Client: The target is the putative Se/S carrier protein-like domain-containing protein from Desulfosporosinus.

Target sequence: MESSELYFAIFFTTSGAIRFNRFLRNNNIVAEVKPVPRNISTSCAVGVEFYYKGDLSMLLIQDIKQLYNIKSNQYILKYAKSH

Starting binder: GDPPVPREIEISWRDPDDPDKNRIITVRSTVPLRKKDKTPKGIEEIASAVLNDLIRAAGLLENPGKPFSDDFVDALEAAHKVLEAKVEAELDAL

A model of the two together, with the target as the first chain:
């Protein structure tokens, strides 16, 4: 694989985060469950950090609330689920 | 209405820093239950809110750069399934 990007996914529920982590690992994507940084939404206390290369649309069917790209320790919003 | 029902939730997992020990966390949760919550989505959301209360109460958010161990995540998943069954039973009793 050529270069992957680092992402952090935020969910509506803790169960959503657990399911997404399992989904990624079942697809051989390196993923970890981590606390959500304090400067991001606190409605769900945990999120999923993962490396990914490919079309983001494949991930967005997984009921993600928000998806951030992490570059140089900065969180860049790439997707937020609308109302 | 439907008063909150206290829940005591215990989660145990292998201590990542000491393989001969388990870590155990117990927290009480009073997430409200209502008859209108008796749907698959409502049950999932309540179970998840209880787990979120536990994670916050246990102080597990103090190190945002440190990933949770696989054993902990497995324990959360197992607890979620148990909580869904418990919440459904409690809703049936309303």

Consultant: All structures here are computed rather than measured, as is every verdict on whether a mutation strengthens, weakens or preserves binding.

Client: What happens if the binder's leucine 60 goes to proline and leucine 76 to asparagine?

Consultant: That pair is expected to reduce affinity. Leu76, on the binder's second helix, rests against the target's Ile18, which the polar asparagine only grazes. Loop residue 60 loses a marginal contact with the target's Pro35, and neighboring Leu61 comes off Pro35 and Ala45. Either mutation could be responsible.

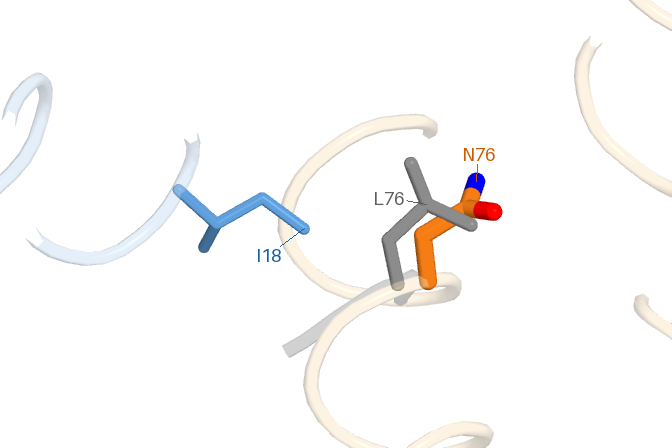
Leucine 76 to asparagine near the target's Ile18, with the old side chain gray, the new one orange and target residues blue. Here and below, any dashes link polar atoms that lie close in one sampled model; the discussion ignores those that don't recur across predictions.

Client: What about glutamate 8 to threonine?

Consultant: It is predicted to be neutral. Neither side chain at this loop position makes lasting contact with the target, so the starting design remains the current lead.

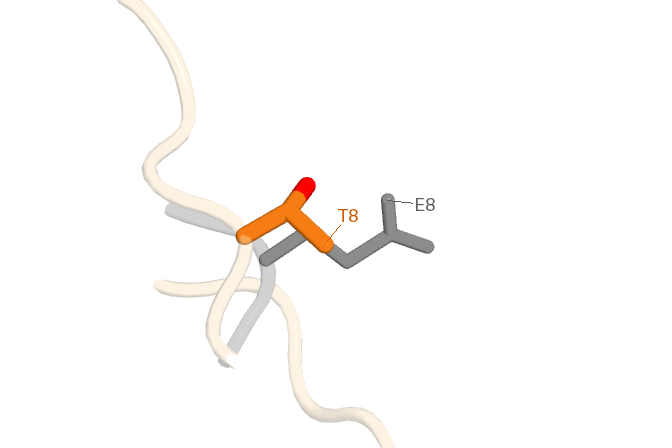
Glutamate 8 to threonine, with no target residue close enough to draw.

Client: And arginine 56 to lysine with leucine 61 to lysine?

Consultant: The pair is predicted to be tolerated, without a gain. Arg56, on the first helix, hydrogen-bonds to the target's Thr42 backbone and touches Ala45; lysine does neither. Lys61 only brushes Pro35 and Ala45, where leucine packs. These contacts therefore seem dispensable.

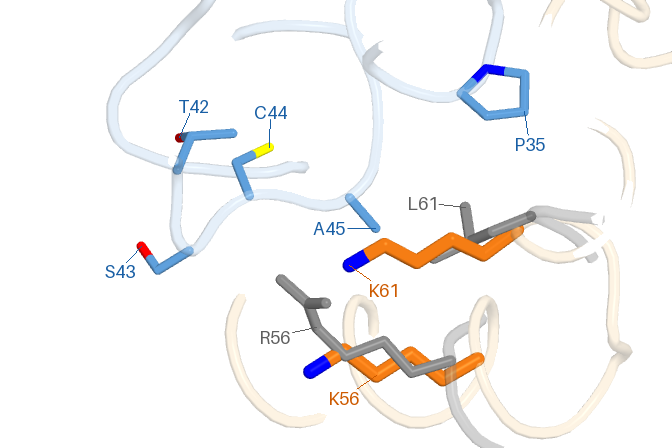
Arginine 56 and leucine 61, each to lysine, near the target's Pro35, Thr42 and Ala45.

Client: How does leucine 76 to tryptophan fare?

Consultant: It comes out level in the prediction. The large ring keeps the contact with the target's Ile18 and also reaches Thr14, while the binder's Val73 gains Ile18 and Ile55 loses the target's Val46. There appears to be room for hydrophobic bulk, but no net reward.

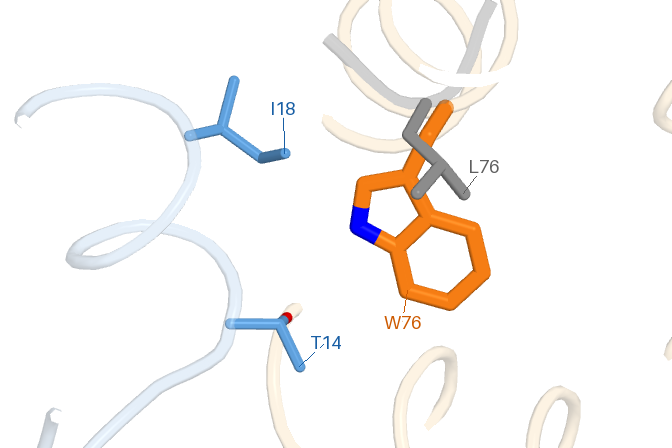
Leucine 76 to tryptophan beside the target's Thr14 and Ile18.

Client: Suppose proline 67 becomes glutamate and valine 73 becomes aspartate.

Consultant: That is predicted to be severely damaging, and the binder cannot be placed reliably. In the current lead, Pro67 lies against Glu32 and Lys34 on a target strand, and Val73 covers Val33 between them. Repulsion from Glu32 or a charge against nonpolar Val33 could explain it, though both are guesses.

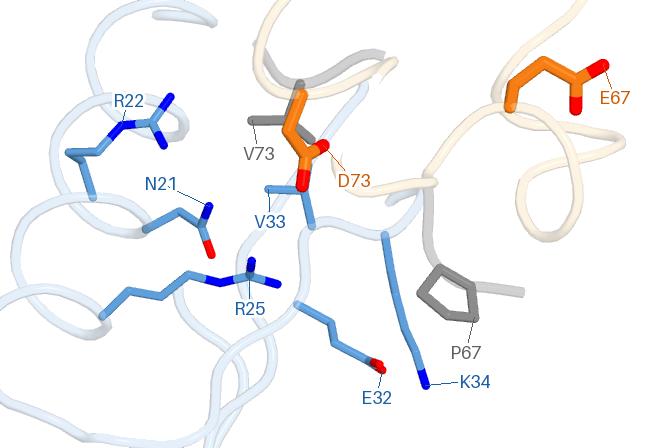
Proline 67 to glutamate and valine 73 to aspartate, laid onto the earlier pose near the target's Glu32, Val33 and Lys34.

Client: What of leucine 61 to methionine plus glutamate 77 to isoleucine?

Consultant: This mutant is expected to hurt binding. Met61 lets go of the target's Pro35 and Ala45. Ile77, on the second helix, still touches Ile18 but cannot form glutamate's salt bridge with the target's Arg22, and the binder's Asp74 loses its bridge too. Leaving that arginine unpaired is a plausible cost.

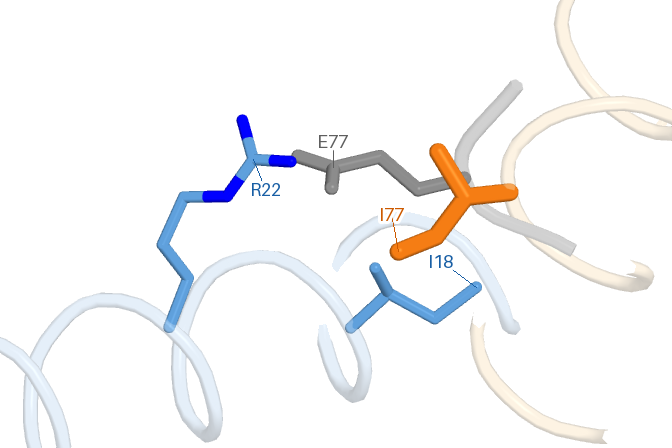
Glutamate 77 to isoleucine beside the target's Ile18 and Arg22.

Client: Take aspartate 2 to glutamate with proline 67 to serine.

Consultant: Expected affinity stays about the same. Residue 2 has no stable contact either way. Ser67 fits against the target's Glu32 and Lys34 as proline does, and its hydroxyl adds a hydrogen bond to Glu32, with no evident benefit.

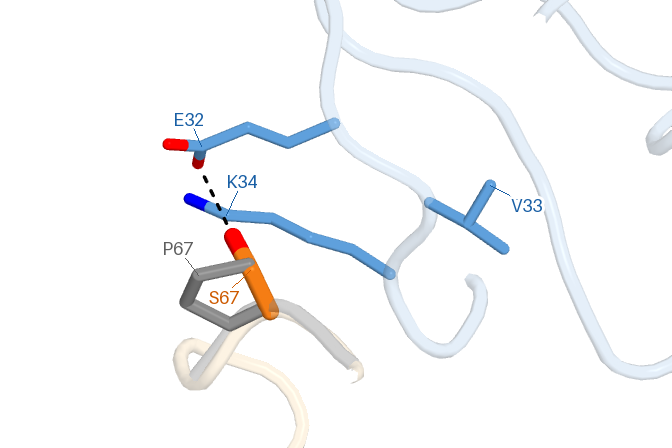
Proline 67 to serine by the target's Glu32, Val33 and Lys34.

Client: And leucine 61 to tryptophan with proline 67 to leucine?

Consultant: They come out behind in the prediction. Trp61 keeps the target's Pro35 and trades Ala45 for Arg38, while Leu67 leaves Glu32 and Lys34. Backbone hydrogen bonds also vanish, from the binder's Gly65 to Lys34 and Phe68 to Val33. The added bulk may lift this loop off the target's strand.

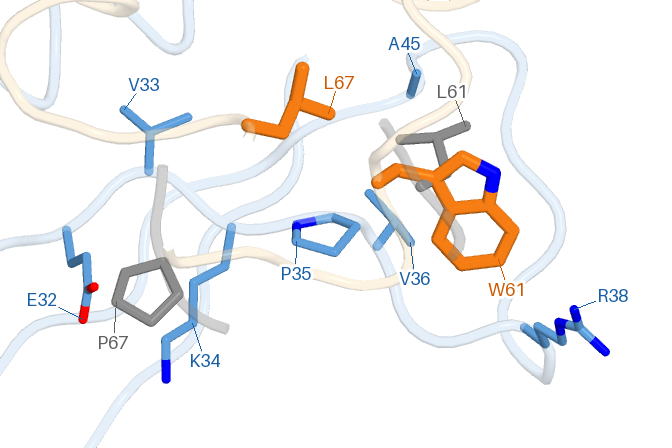
Leucine 61 to tryptophan and proline 67 to leucine near the target's Glu32, Lys34, Pro35 and Arg38.

Client: What does proline 6 to leucine do?

Consultant: It is expected to enhance affinity, and this mutant becomes the current lead. Neither residue engages the target from this loop. Elsewhere, the binder's Ser48 swaps a hydrogen bond with the target's Ser15 for one to the Thr14 backbone, and Asn52 and Arg56 release Ala45. The contacts do not explain the gain.

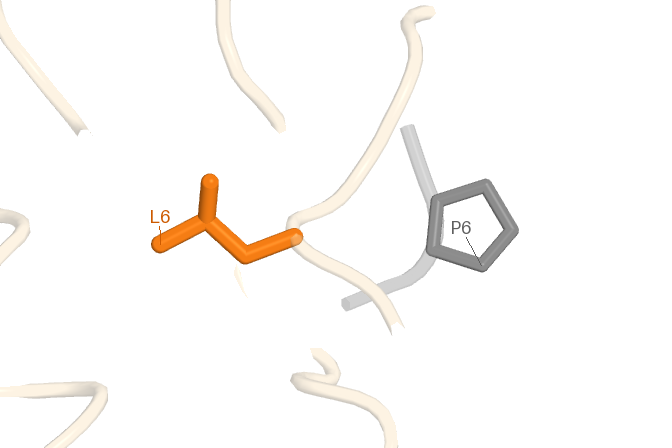
Proline 6 to leucine, with the old binder laid onto the new pose and no target residue close enough to draw.

Client: On that background, how about leucine 61 to serine and glutamate 84 to arginine?

Consultant: No real change is predicted. Serine gives up leucine's contact with the target's Ala45, and helix position 84 has no lasting partner with either charge. Again, the packing at 61 looks optional.

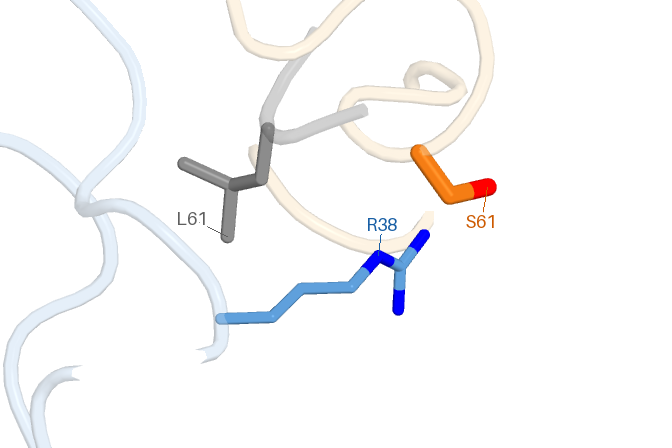
Leucine 61 to serine near the target's Arg38, with the old binder laid onto the new pose.

Client: Consider glycine 65 to methionine with glutamate 77 to aspartate.

Consultant: The combination is expected to reduce affinity, though the contacts do not show why. Met65 makes a backbone hydrogen bond to the target's Lys34, which glycine hardly reaches in the current lead. Asp77 retains both Ile18 and the Arg22 salt bridge. Lost loop flexibility or aspartate's poorer fit in a helix might matter.

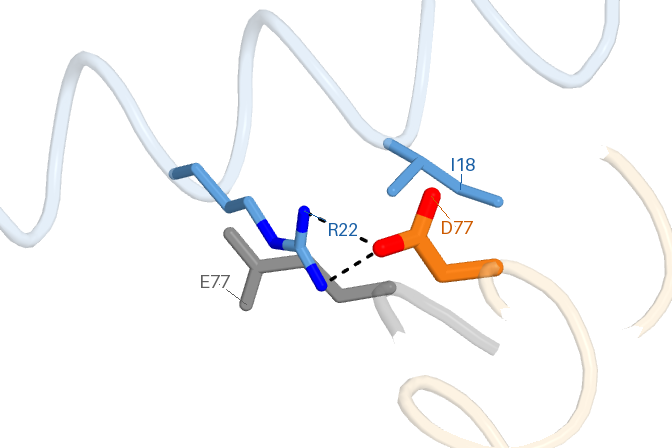
Glutamate 77 to aspartate beside the target's Ile18 and Arg22.

Client: What about leucine 76 to lysine?

Consultant: It falls far behind in the prediction, with no trustworthy binding arrangement. Leucine covers the target's Ile18, and a charge is probably costly to bury there. That fits tryptophan being tolerated and the asparagine mutant faring worse.

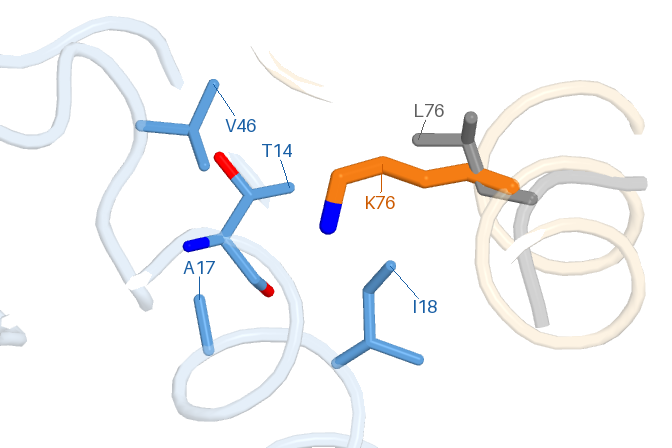
Leucine 76 to lysine, laid onto the earlier pose near the target's Thr14, Ala17, Ile18 and Val46.

Client: And proline 67 to alanine together with histidine 80 to tyrosine?

Consultant: This is predicted to be advantageous, so both join Leu6 in the current lead. Ala67 preserves the packing against the target's Glu32 and Lys34, and Tyr80, on the second helix, sits against Ser15 as histidine does. With the same partners throughout, neither the cause nor the responsible mutation is clear.

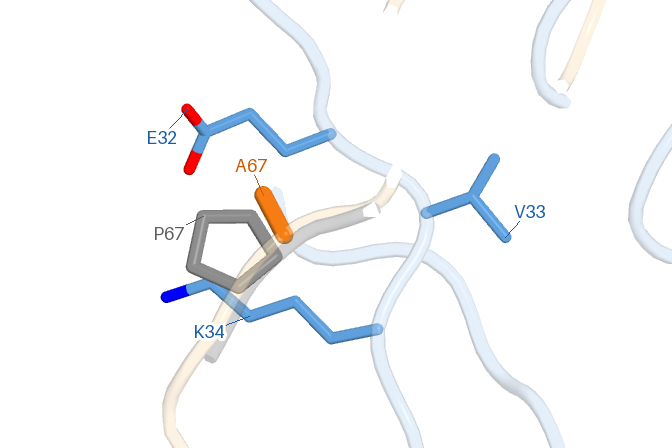
Proline 67 to alanine by the target's Glu32, Val33 and Lys34.

Client: How do leucine 61 to valine and glutamate 77 to lysine compare?

Consultant: They are expected to hurt a great deal. Val61 loses the target's Pro35 and Ala45. Lys77 still touches Ile18 but replaces the salt bridge with a positive charge beside the target's Arg22. Since other mutants tolerate lost packing at 61, repulsion is the likelier cause.

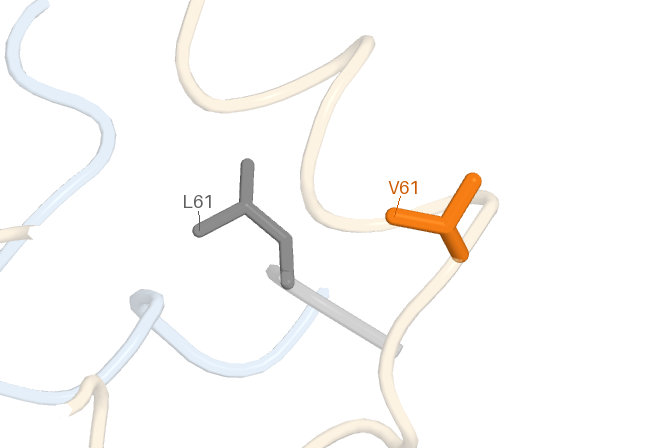
Leucine 61 to valine, with the old binder laid onto the new pose and no target residue close enough to draw.

Client: What if serine 12 goes to glutamate and serine 29 to alanine?

Consultant: A large drop in affinity is predicted. Neither position, on a binder strand and loop respectively, holds a target contact before or after. The binder's Leu76 does lose the target's Ile18, so an indirect effect on the fold is possible, but unproven.

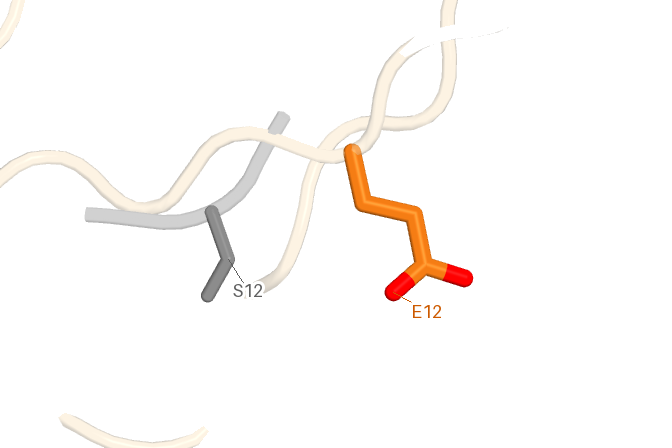
Serine 12 to glutamate, with the old binder laid onto the new pose and no target residue close enough to draw.

Client: And aspartate 70 to glutamine with alanine 85 to proline?

Consultant: These are expected to help, and both enter the current lead. On the second helix, Asp70 forms a salt bridge with the target's Arg25; the longer, neutral glutamine hydrogen-bonds to it and lies against it, perhaps fitting more snugly. Residue 85 has no steady target partner, but proline can reshape a helix, so credit cannot be assigned.

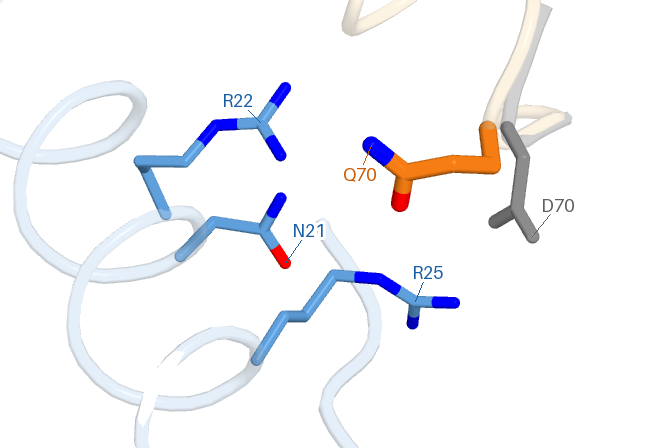
Aspartate 70 to glutamine near the target's Asn21, Arg22 and Arg25.

Client: What about asparagine 52 to glutamine and proline 64 to methionine?

Consultant: The prediction is a draw, so neither is kept. Gln52, on the first helix, retains the hydrogen bond to the target's Thr14 and adds others to the Ser43 and Ala45 backbones. Met64 settles onto Pro35 and Arg38, which proline only skims. Losses may offset this: the binder's Glu44 drops its bond to Thr13, and Leu61 leaves Pro35.

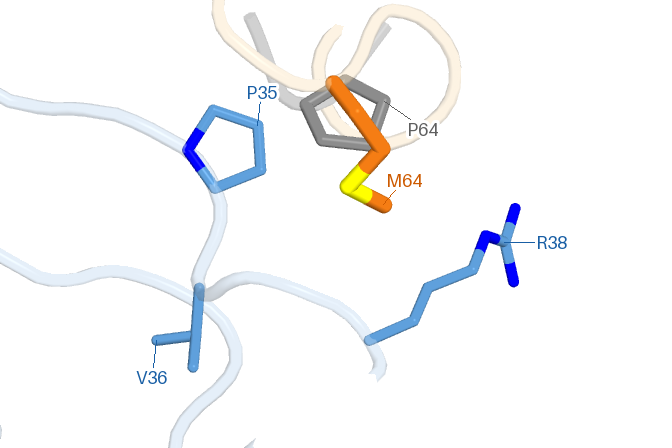
Proline 64 to methionine near the target's Pro35, Val36 and Arg38.

Client: Which design is best overall?

Consultant: The one carrying Leu6, Ala67, Gln70, Tyr80 and Pro85. It comes out far ahead of the start in the prediction, with a confidently modelled interface.

Its sequence is: GDPPVLREIEISWRDPDDPDKNRIITVRSTVPLRKKDKTPKGIEEIASAVLNDLIRAAGLLENPGKAFSQDFVDALEAAYKVLEPKVEAELDAL

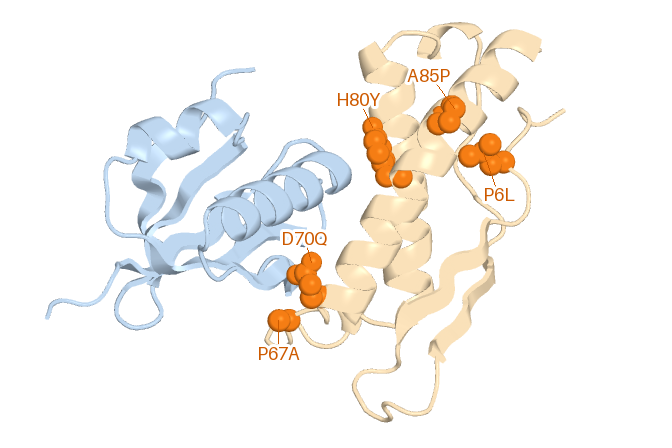
The final complex, with the target pale blue, the binder pale orange and side chains that differ from the start as orange spheres.

Client: So what does this target want from a binder?

Consultant: The predictions favor a hydrophobic residue at binder position 76 against the target's Ile18, and acidic Asp74 and Glu77 facing Arg22. Along the target's strand, they favor a small residue at 67, with Val73 and Phe68 covering Val33 and Phe68 pairing with its backbone. Gln70 meets the target's Arg25 and Tyr80 its Ser15, though neither is tested alone. Binder Glu44, Ser48 and Asn52 supply hydrogen bonds around the target's Thr13 to Ser15, and Glu44 also pairs with Arg19. Position 61 seems forgiving.

The clearest thing to avoid is lysine at 76. Paired mutations also argue against a positive or nonpolar residue at 77, acidic residues at 67 and 73 together, and combined bulk at 61 and 67. Extra contacts do not guarantee better predicted binding, and positions that never touch the target can still matter.